Side-chain swaps in an antibody Fv against a Bradyrhizobium TIGR02449 family protein

Target, a TIGR02449 family protein from Bradyrhizobium: MDEFVMLLAELDRCKAEFQHLQNELNLANGAGPTDRAALQDAARRMSGIAARLEAVMRAISKGTESGVH

Starting Fv, with heavy (HC) and light (LC) chains each numbered sequentially: VH: QVQLQQSGPRLVRPSQTLSLTCAISGDSITSSYVLWSWIRQSPSRGLEWLGRTFPQLEGLDDYAVSVKSRITVNPDTSRNQFTLQLNSVTPEDTALYYCAREALARRSYTYYFDYWGQGTLVTVSS VL: QSALTQPASVSGSPGQSITISCTGTSSDAGYYRYVSWYQQHPDKAPKVLLYEVSKRPSGVSSRFSGSKSGNTASLTISGLQAEDQADYHCSSDGRYYTVVFGGGTKLTVL

The two are predicted to dock like this:
């Protein structure tokens, strides 16, 4: 159970990164990517968020398999 | 009471690898709700966080962008310690190096540095 | 770029209250939700004073208080004492799962 709170903290940090990326991509106020390099950087950030979520999910699955409660 | 005791060389030549060790007493490196970090301090840059390791959540280590290509922070659970390895050092890596424990503030899901090592002054010079 | 800006120095006389600011950039405002503060005497490691903007760990005097409005966090030291003469650093989460420190503030007690 103690691992659960740390996993929640990491999910919260992923949420924060996603919200910042979403704000930078928000075309409603004309702030979206302006060139190919900017779009590639946004894609790298999205991939980084996904990779961290996968690592958190692996930690959850590992705890479930070992019977950690 | 938690204590962090640092060790390692004080002089490193340019292009070599800086390696420092932080030994933990009064706590376990795998304790819940804590992470383990390296921070350095210089007159020109002040305090600069370098990176952290998550011994309980493997694969989640974080590093400062400025050093990400050269740094590794490794836990050693059998010795209850963690290490900093900084490759390809230059004189700009001259600084006072600290290890620190980060504690989780559970209400906000944020970490803060609640215990610090004594500091190791590392000079990078030919 | 340093994402947290502090004044380089502040001064006060014994018994006065002083405030040290720590300001994040507007472009990174979502990262600087929670700030921690550290006191550092000469030749010593930093010591935590506040976390979560305003919470004091056990053993930290109630003369130290914190607040935050928008992108600016503040450390207030009331009843200033000679031993408060030190450097003060703020810290918060930064981009890319990192941690950032402010540039530091030297407090002189006159």
């Amino acid at each position: 159970m103690d691992e659960f709170v740390m996993l929640l903290a990491e999910l919260d940090r992923c949420k924060a990164e996603f919200q910042h990326l979403q704000n930078e991509l928000n075309l409603a106020n004309g702030a979206g990517p302006t060139d190919r390099a900017a779009l590639q950087d946004a894609a790298r950030r999205m991939s980084g968020i996904a990779a961290r979520l996968e690592a958190v999910m692996r930690a959850i699955s590992k705890g479930t398999e070992s019977g950690v409660h | 009471q938690v204590q962090l005791q640092q060790s390692g060389p004080r002089l490193v030549r340019p292009s070599q690898t800086l390696s420092l060790t932080c030994a933990i007493s009064g706590d376990s490196i795998t304790s819940s709700y804590v992470l383990w970090s390296w921070i350095r301090q210089s007159p020109s840059r002040g305090l600069e966080w370098l990176g952290r390791t998550f011994p309980q959540l493997e694969g989640l280590d974080d590093y400062a962008v400025s050093v990400k290509s050269r740094i590794t922070v490794n836990p050693d659970t059998s010795r209850n310690q963690f290490t900093l390895q900084l490759n390809s050092v230059t004189p700009e890596d001259t600084a006072l190096y600290y290890c620190a424990r980060e504690a989780l503030a559970r209400r906000s899901y944020t970490y803060y540095f609640d215990y610090w090592g004594q500091g190791t002054l590392v000079t990078v010079s030919s | 770029q340093s994402a947290l800006t502090q004044p380089a120095s502040v001064s006060g006389s014994p018994g006065q209250s002083i405030t040290i600011s720590c300001t994040g950039t507007s472009s990174d405002a979502g990262y600087y939700r929670y700030v921690s503060w550290y006191q550092q005497h000469p030749d010593k490691a930093p010591k935590v004073l506040l976390y979560e903007v305003s919470k004091r760990p056990s053993g930290v005097s109630s003369r130290f208080s914190g607040s935050k409005s928008g992108n600016t966090a503040s450390l207030t030291i009331s009843g200033l004492q000679a031993e408060d003469q030190a450097d003060y650093h703020c810290s918060s989460d930064g981009r890319y799962y990192t941690v950032v420190f402010g540039g530091g503030t030297k407090l002189t007690v006159l």

All structures and binding effects described here were inferred by computation rather than measured.

Variant 1. HC Y111T was combined with LC Y97V. HC Y111 only grazed target M6 and E10, while LC Y97 lay against target R13, E17 and R52. In the model, the pair left the binder far worse at binding, so the starting design remained the current lead. No reliable pose emerged. Shrinking two aromatic side chains probably removed packing, though neither swap could be blamed individually.

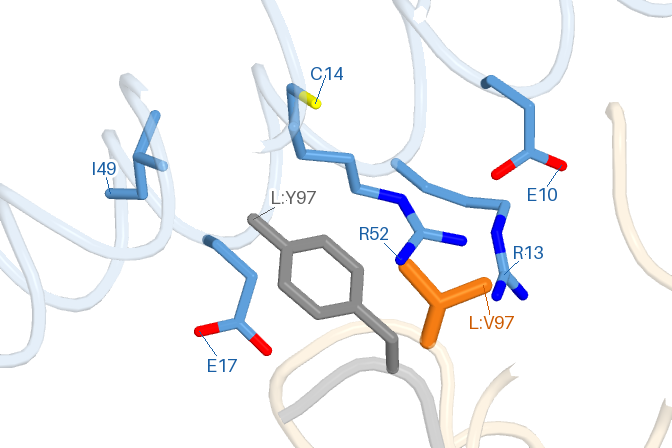
LC Y97V overlaid on the earlier pose, with the old side chain gray, the new one orange and target E10, R13, C14, E17, I49 and R52 blue. Throughout, dashed lines are the polar contacts of just the one model drawn; some don't hold up in repeat predictions, and the text doesn't count them.

Variant 2. LC G30T/Y96N replaced a glycine that skimmed target H20 and a tyrosine that rested on target R45, its backbone hydrogen-bonded to target E17. The predicted outcome was essentially unchanged affinity, and neither swap was kept. LC T30 packed and hydrogen-bonded with H20, while LC N96 held the backbone bond but lost R45. The gain and loss may have cancelled.

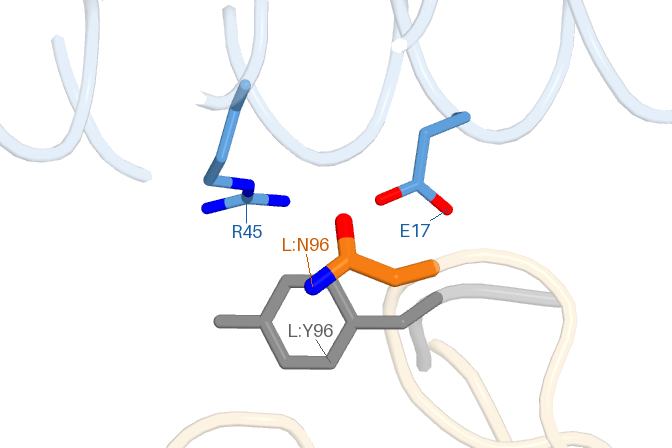
LC Y96N with target E17 and R45.

Variant 3. HC S108G removed a CDR-H3 side chain that scarcely reached target D12. The modelled complex was about as tight as the current lead's, and the serine stayed. Glycine made no lasting target contact, so the serine had probably contributed little.

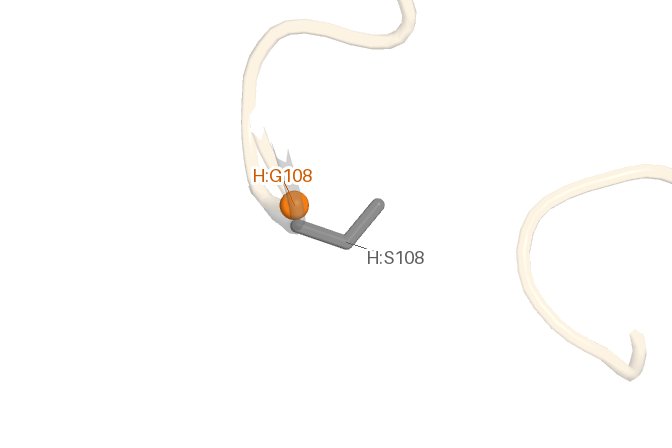
HC S108G, with no target residue near enough to draw.

Variant 4. HC R52Y replaced a CDR-H2 arginine that sat near another positive charge, target R13. The swap appeared in the model to weaken binding greatly and was dropped. The variant could not be placed with confidence, and the contacts did not explain the loss. The arginine may have supported the loop or complemented nearby target E10.

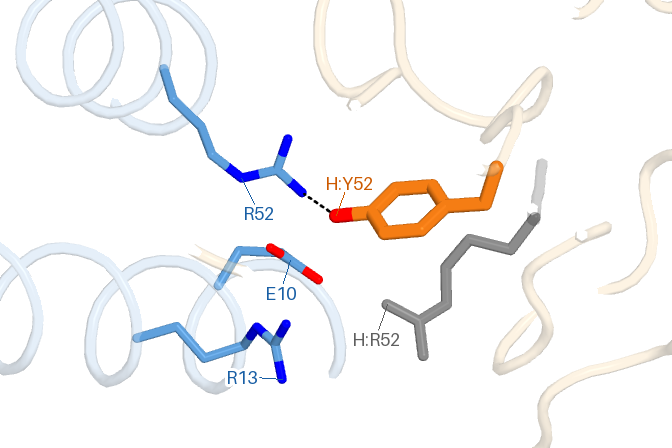
HC R52Y with target E10, R13 and R52.

Variant 5. HC L60Y/Y109W enlarged a leucine lying against target R52 and A55 and a tyrosine covering target L8, A9 and D12. The prediction was a loss of affinity, and the current lead stood. With no dependable pose to inspect, crowding at either site was only a possible cause.

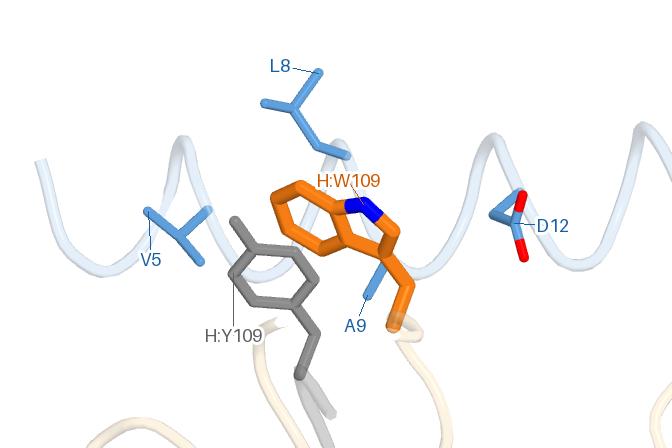
HC Y109W with target V5, L8, A9 and D12.

Variant 6. LC R33N/Y97E changed an arginine salt-bridged to target D12 and the tyrosine against target R13, E17 and R52. The complex was predicted to be far less tight than the current lead's, and the pair was discarded. No convincing pose was found. Losing the salt bridge, putting an acid near E17 in place of a ring, or both could have been responsible.

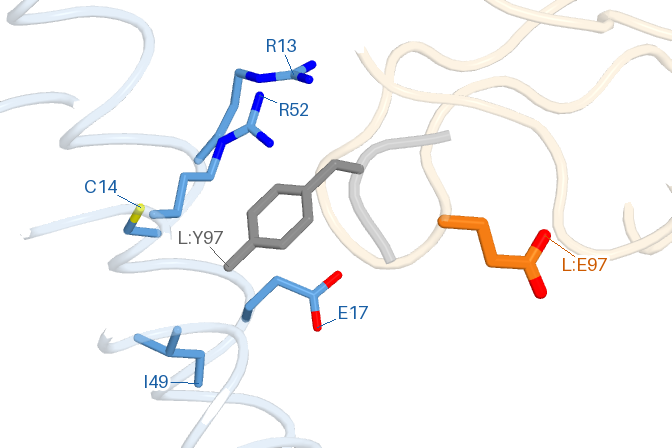
LC Y97E overlaid on the earlier pose, with target R13, C14, E17, I49 and R52.

Variant 7. HC L60V shortened the CDR-H2 leucine touching target R52 and A55. In the model, binding seemed neither better nor worse, and leucine was retained. Valine hardly reached either residue, and HC L57 lost contact with target L7, suggesting that this packing mattered little.

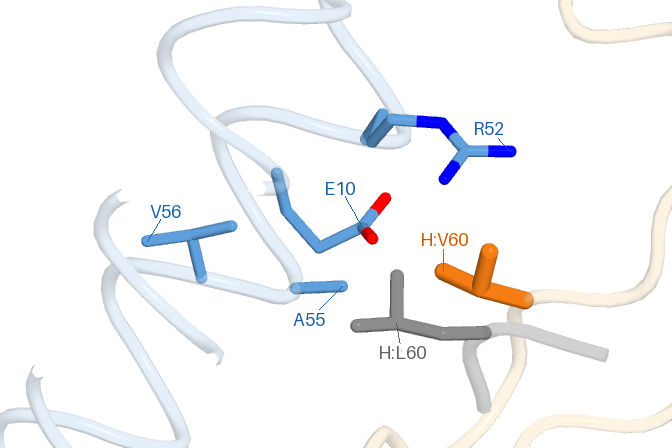
HC L60V with target E10, R52, A55 and V56.

Variant 8. LC Y97F took the hydroxyl off the CDR-L3 ring beside target R13, E17 and R52. The predicted outcome was a gain of affinity, making this variant the current lead. Phenylalanine kept those contacts and added target C14, G48 and I49, while LC Y96 reached target D41. Without a polar tip to accommodate, the ring probably settled further into a nonpolar patch between the target's helices.

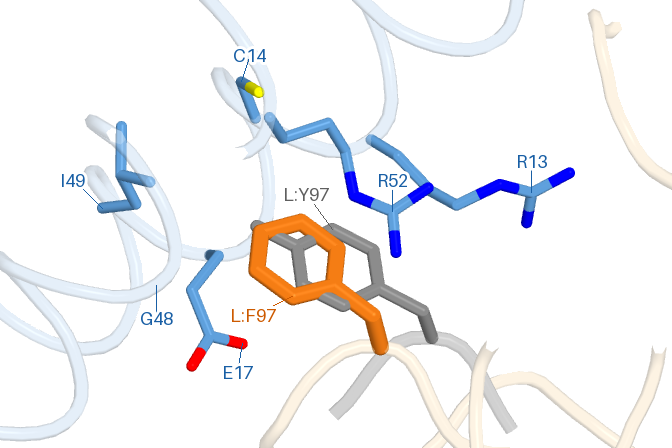
LC Y97F with target R13, C14, E17, G48, I49 and R52.

Variant 9. LC Y96E replaced a tyrosine that now lay against target D41, R44 and R45 and hydrogen-bonded to D41. The computed complex was tighter than the current lead's, and the swap was carried forward. Glutamate formed a salt bridge with R44, keeping the R45 contact and the backbone bond to target E17. An acid likely suited the two arginines well enough to outweigh LC Y31 losing its hold on E17.

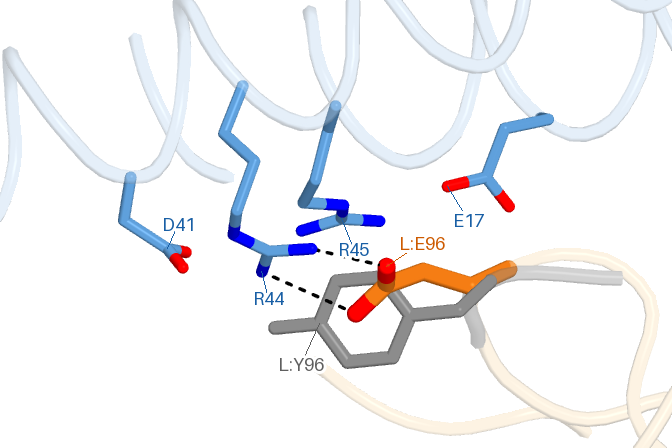
LC Y96E with target E17, D41, R44 and R45.

Variant 10. HC R106W/Y109R altered two CDR-H3 residues, the first touching target V5 and the second target L8, A9 and D12. Modelled binding came out about the same, so neither swap was adopted. Tryptophan still met V5, and the new arginine lay along V5, L8 and A9, salt-bridged to D12. Losses elsewhere, including the bridge from HC D62 to target R13, may have offset that charge pair.

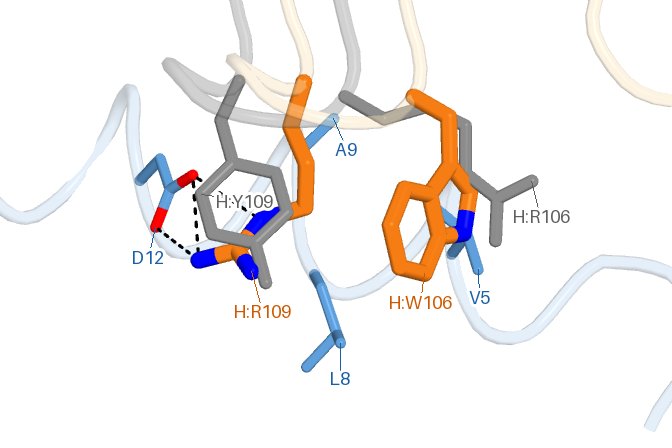
HC R106W/Y109R with target V5, L8, A9 and D12.

Variant 11. HC Y109H put a smaller ring where tyrosine covered target L8, A9 and D12. No real change in affinity was predicted, and tyrosine stayed. Histidine preserved that packing and hydrogen-bonded to D12, although HC D62 again lost its bridge to target R13. Either ring apparently served this surface.

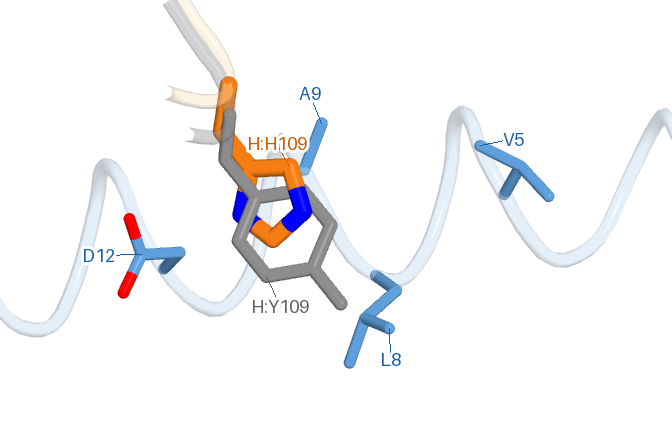
HC Y109H with target V5, L8, A9 and D12.

Variant 12. HC Q56K was paired with LC Y31N. The glutamine touched target M6, and the tyrosine by now had no persistent contact. The complex was predicted to hold more tightly, and this variant became the current lead. HC K56 lay against target E3, while LC N31 hydrogen-bonded to the backbone of target A16 and touched target H20. HC Y33 and L57 took up contact with M6. Lysine may have suited the target's acidic N-terminus, and asparagine a close approach to the helix, but their effects could not be separated.

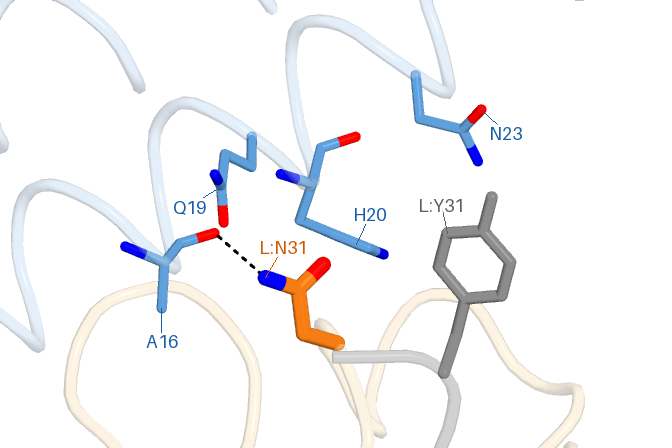
LC Y31N with target A16, Q19, H20 and N23.

Variant 13. HC L60W/Y109Q changed the leucine on target R52 and A55, now also backbone-bonded to that arginine, and the tyrosine on target L8, A9 and D12. In the model, the pair made binding much weaker and was rejected. Tryptophan added target L7, E10 and V56 but lost the backbone bond, and glutamine lost L8. The bulky ring may have displaced its loop, or glutamine may have covered the helix poorly.

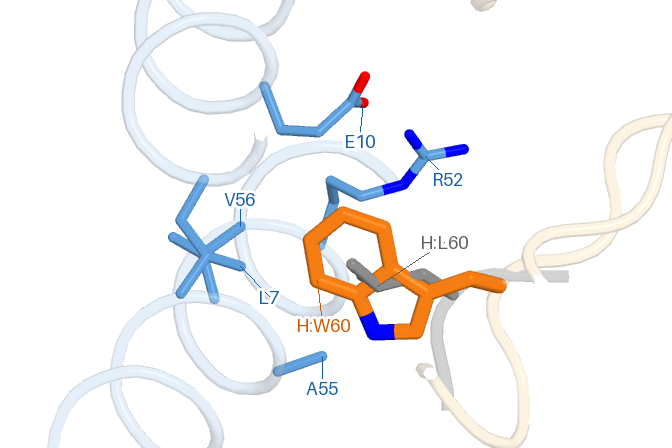
HC L60W with target L7, E10, R52, A55 and V56.

Variant 14. HC Y111D replaced the CDR-H3 tyrosine that brushed target M6 and E10. The predicted outcome was a large loss of affinity, leaving the current lead in place. Aspartate gained a salt bridge to target R13, but backbone hydrogen bonds with target D2 and R52 disappeared elsewhere. The ring probably braced the surrounding loops, which would also fit the threonine result in variant 1.

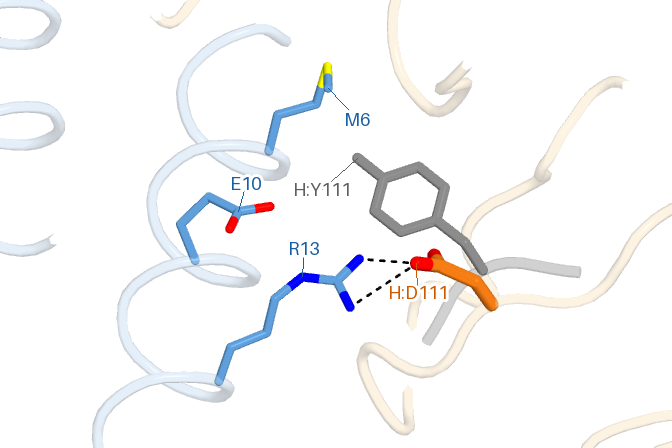
HC Y111D with target M6, E10 and R13.

Variant 15. HC G59S came with LC R95E. The glycine skimmed target A55 and R58, and the arginine bridged to target D41 while sitting near target R44 and R45. The modelled complex was less tight than the current lead's, and both swaps were dropped. Serine just reached A55, while glutamate hydrogen-bonded to target H20 and lay near target E24. Trading a salt bridge for repulsion between acids plausibly hurt, though losing the flexible glycine could also have contributed.

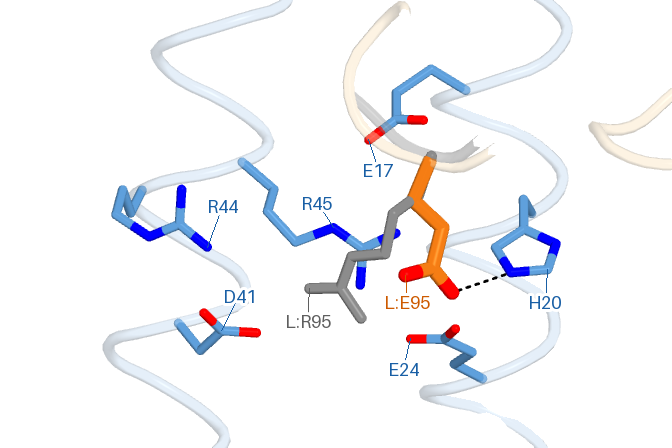
LC R95E with target E17, H20, E24, D41, R44 and R45.

Variant 16. LC F97I exchanged the ring contacting target R13, C14, E17, I49 and R52 for a branched side chain. Binding appeared far poorer in the model, so phenylalanine stayed. Isoleucine held only R13 and R52, suggesting that hydrophobicity could not substitute for the ring's reach.

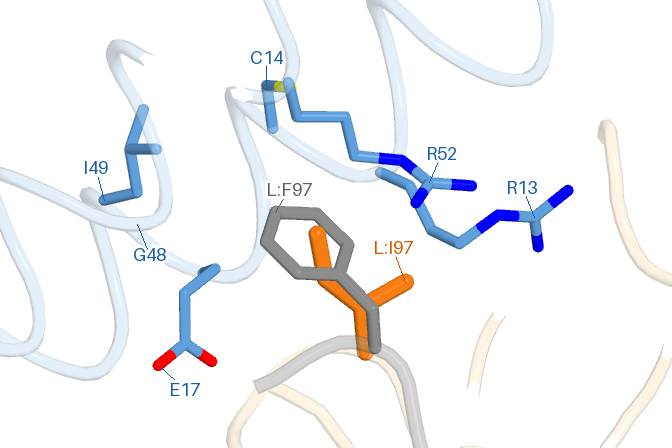
LC F97I with target R13, C14, E17, G48, I49 and R52.

Variant 17. LC F97L placed leucine at the same site between the target's helices. The prediction was a steep fall in affinity, and the current lead was unchanged. Despite a backbone hydrogen bond to target R13, leucine also missed target C14, E17 and I49. The pocket seemed to need a large, flat side chain.

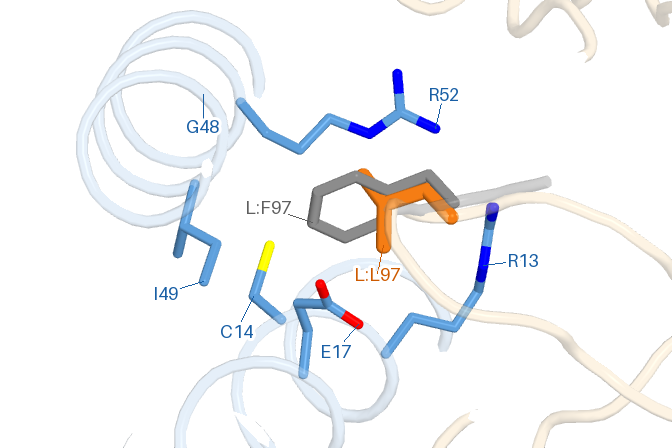
LC F97L with target R13, C14, E17, G48, I49 and R52.

Variant 18. HC L104V accompanied LC N31D. The leucine covered target V5, M6 and A9, and the asparagine engaged target H20 and the backbone of target A16. The complex was computed to be less tight than the current lead's, and neither swap was kept. Valine retained only V5, and aspartate merely grazed A16. Either the reduced packing or the loss of the amide's hydrogen-bond donor could have explained the drop.

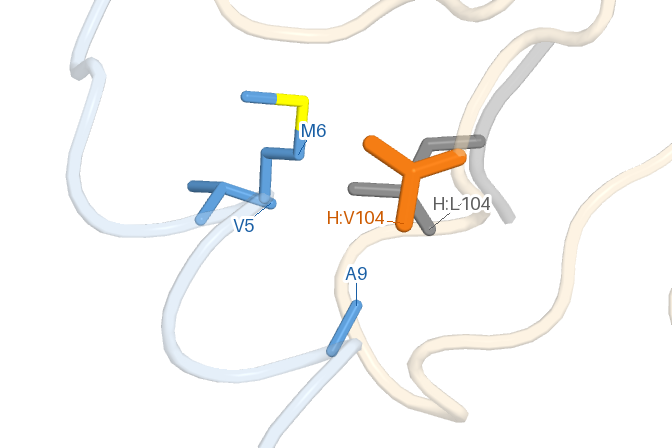
HC L104V with target V5, M6 and A9.

The best design overall was variant 12, carrying HC Q56K and LC Y31N/Y96E/Y97F. It had a confidently modelled interface and was predicted to bind far better than the start.

Its sequence: VH: QVQLQQSGPRLVRPSQTLSLTCAISGDSITSSYVLWSWIRQSPSRGLEWLGRTFPKLEGLDDYAVSVKSRITVNPDTSRNQFTLQLNSVTPEDTALYYCAREALARRSYTYYFDYWGQGTLVTVSS VL: QSALTQPASVSGSPGQSITISCTGTSSDAGNYRYVSWYQQHPDKAPKVLLYEVSKRPSGVSSRFSGSKSGNTASLTISGLQAEDQADYHCSSDGREFTVVFGGGTKLTVL

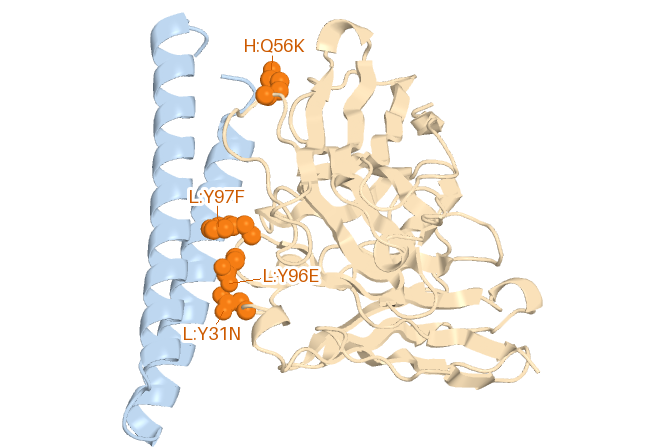
The whole final complex, with the target pale blue, the binder pale orange and side chains that differ from the start as orange spheres.

Against this target, the predictions favored phenylalanine at LC 97, reaching target C14 and I49, and glutamate at LC 96, beside target R44 and R45. They also favored, as a pair, lysine at HC 56 near target E3 and asparagine at LC 31 against the backbone of target A16. Around these, the modelled interface used HC L104 and Y109 to cover the helix from target V5 to D12. Salt bridges joined LC R33 to target D12, LC R95 to target D41, and LC D93 and HC D62 to target R13.

The predictions tolerated valine at HC 60, glycine at HC 108 and histidine at HC 109. They argued strongly against aliphatic side chains at LC 97, tyrosine at HC 52 and aspartate at HC 111. On the weaker evidence of paired swaps, they also disfavored bulky rings at HC 60, a shorter side chain at HC 104, and acids at LC 31, 95 or 97.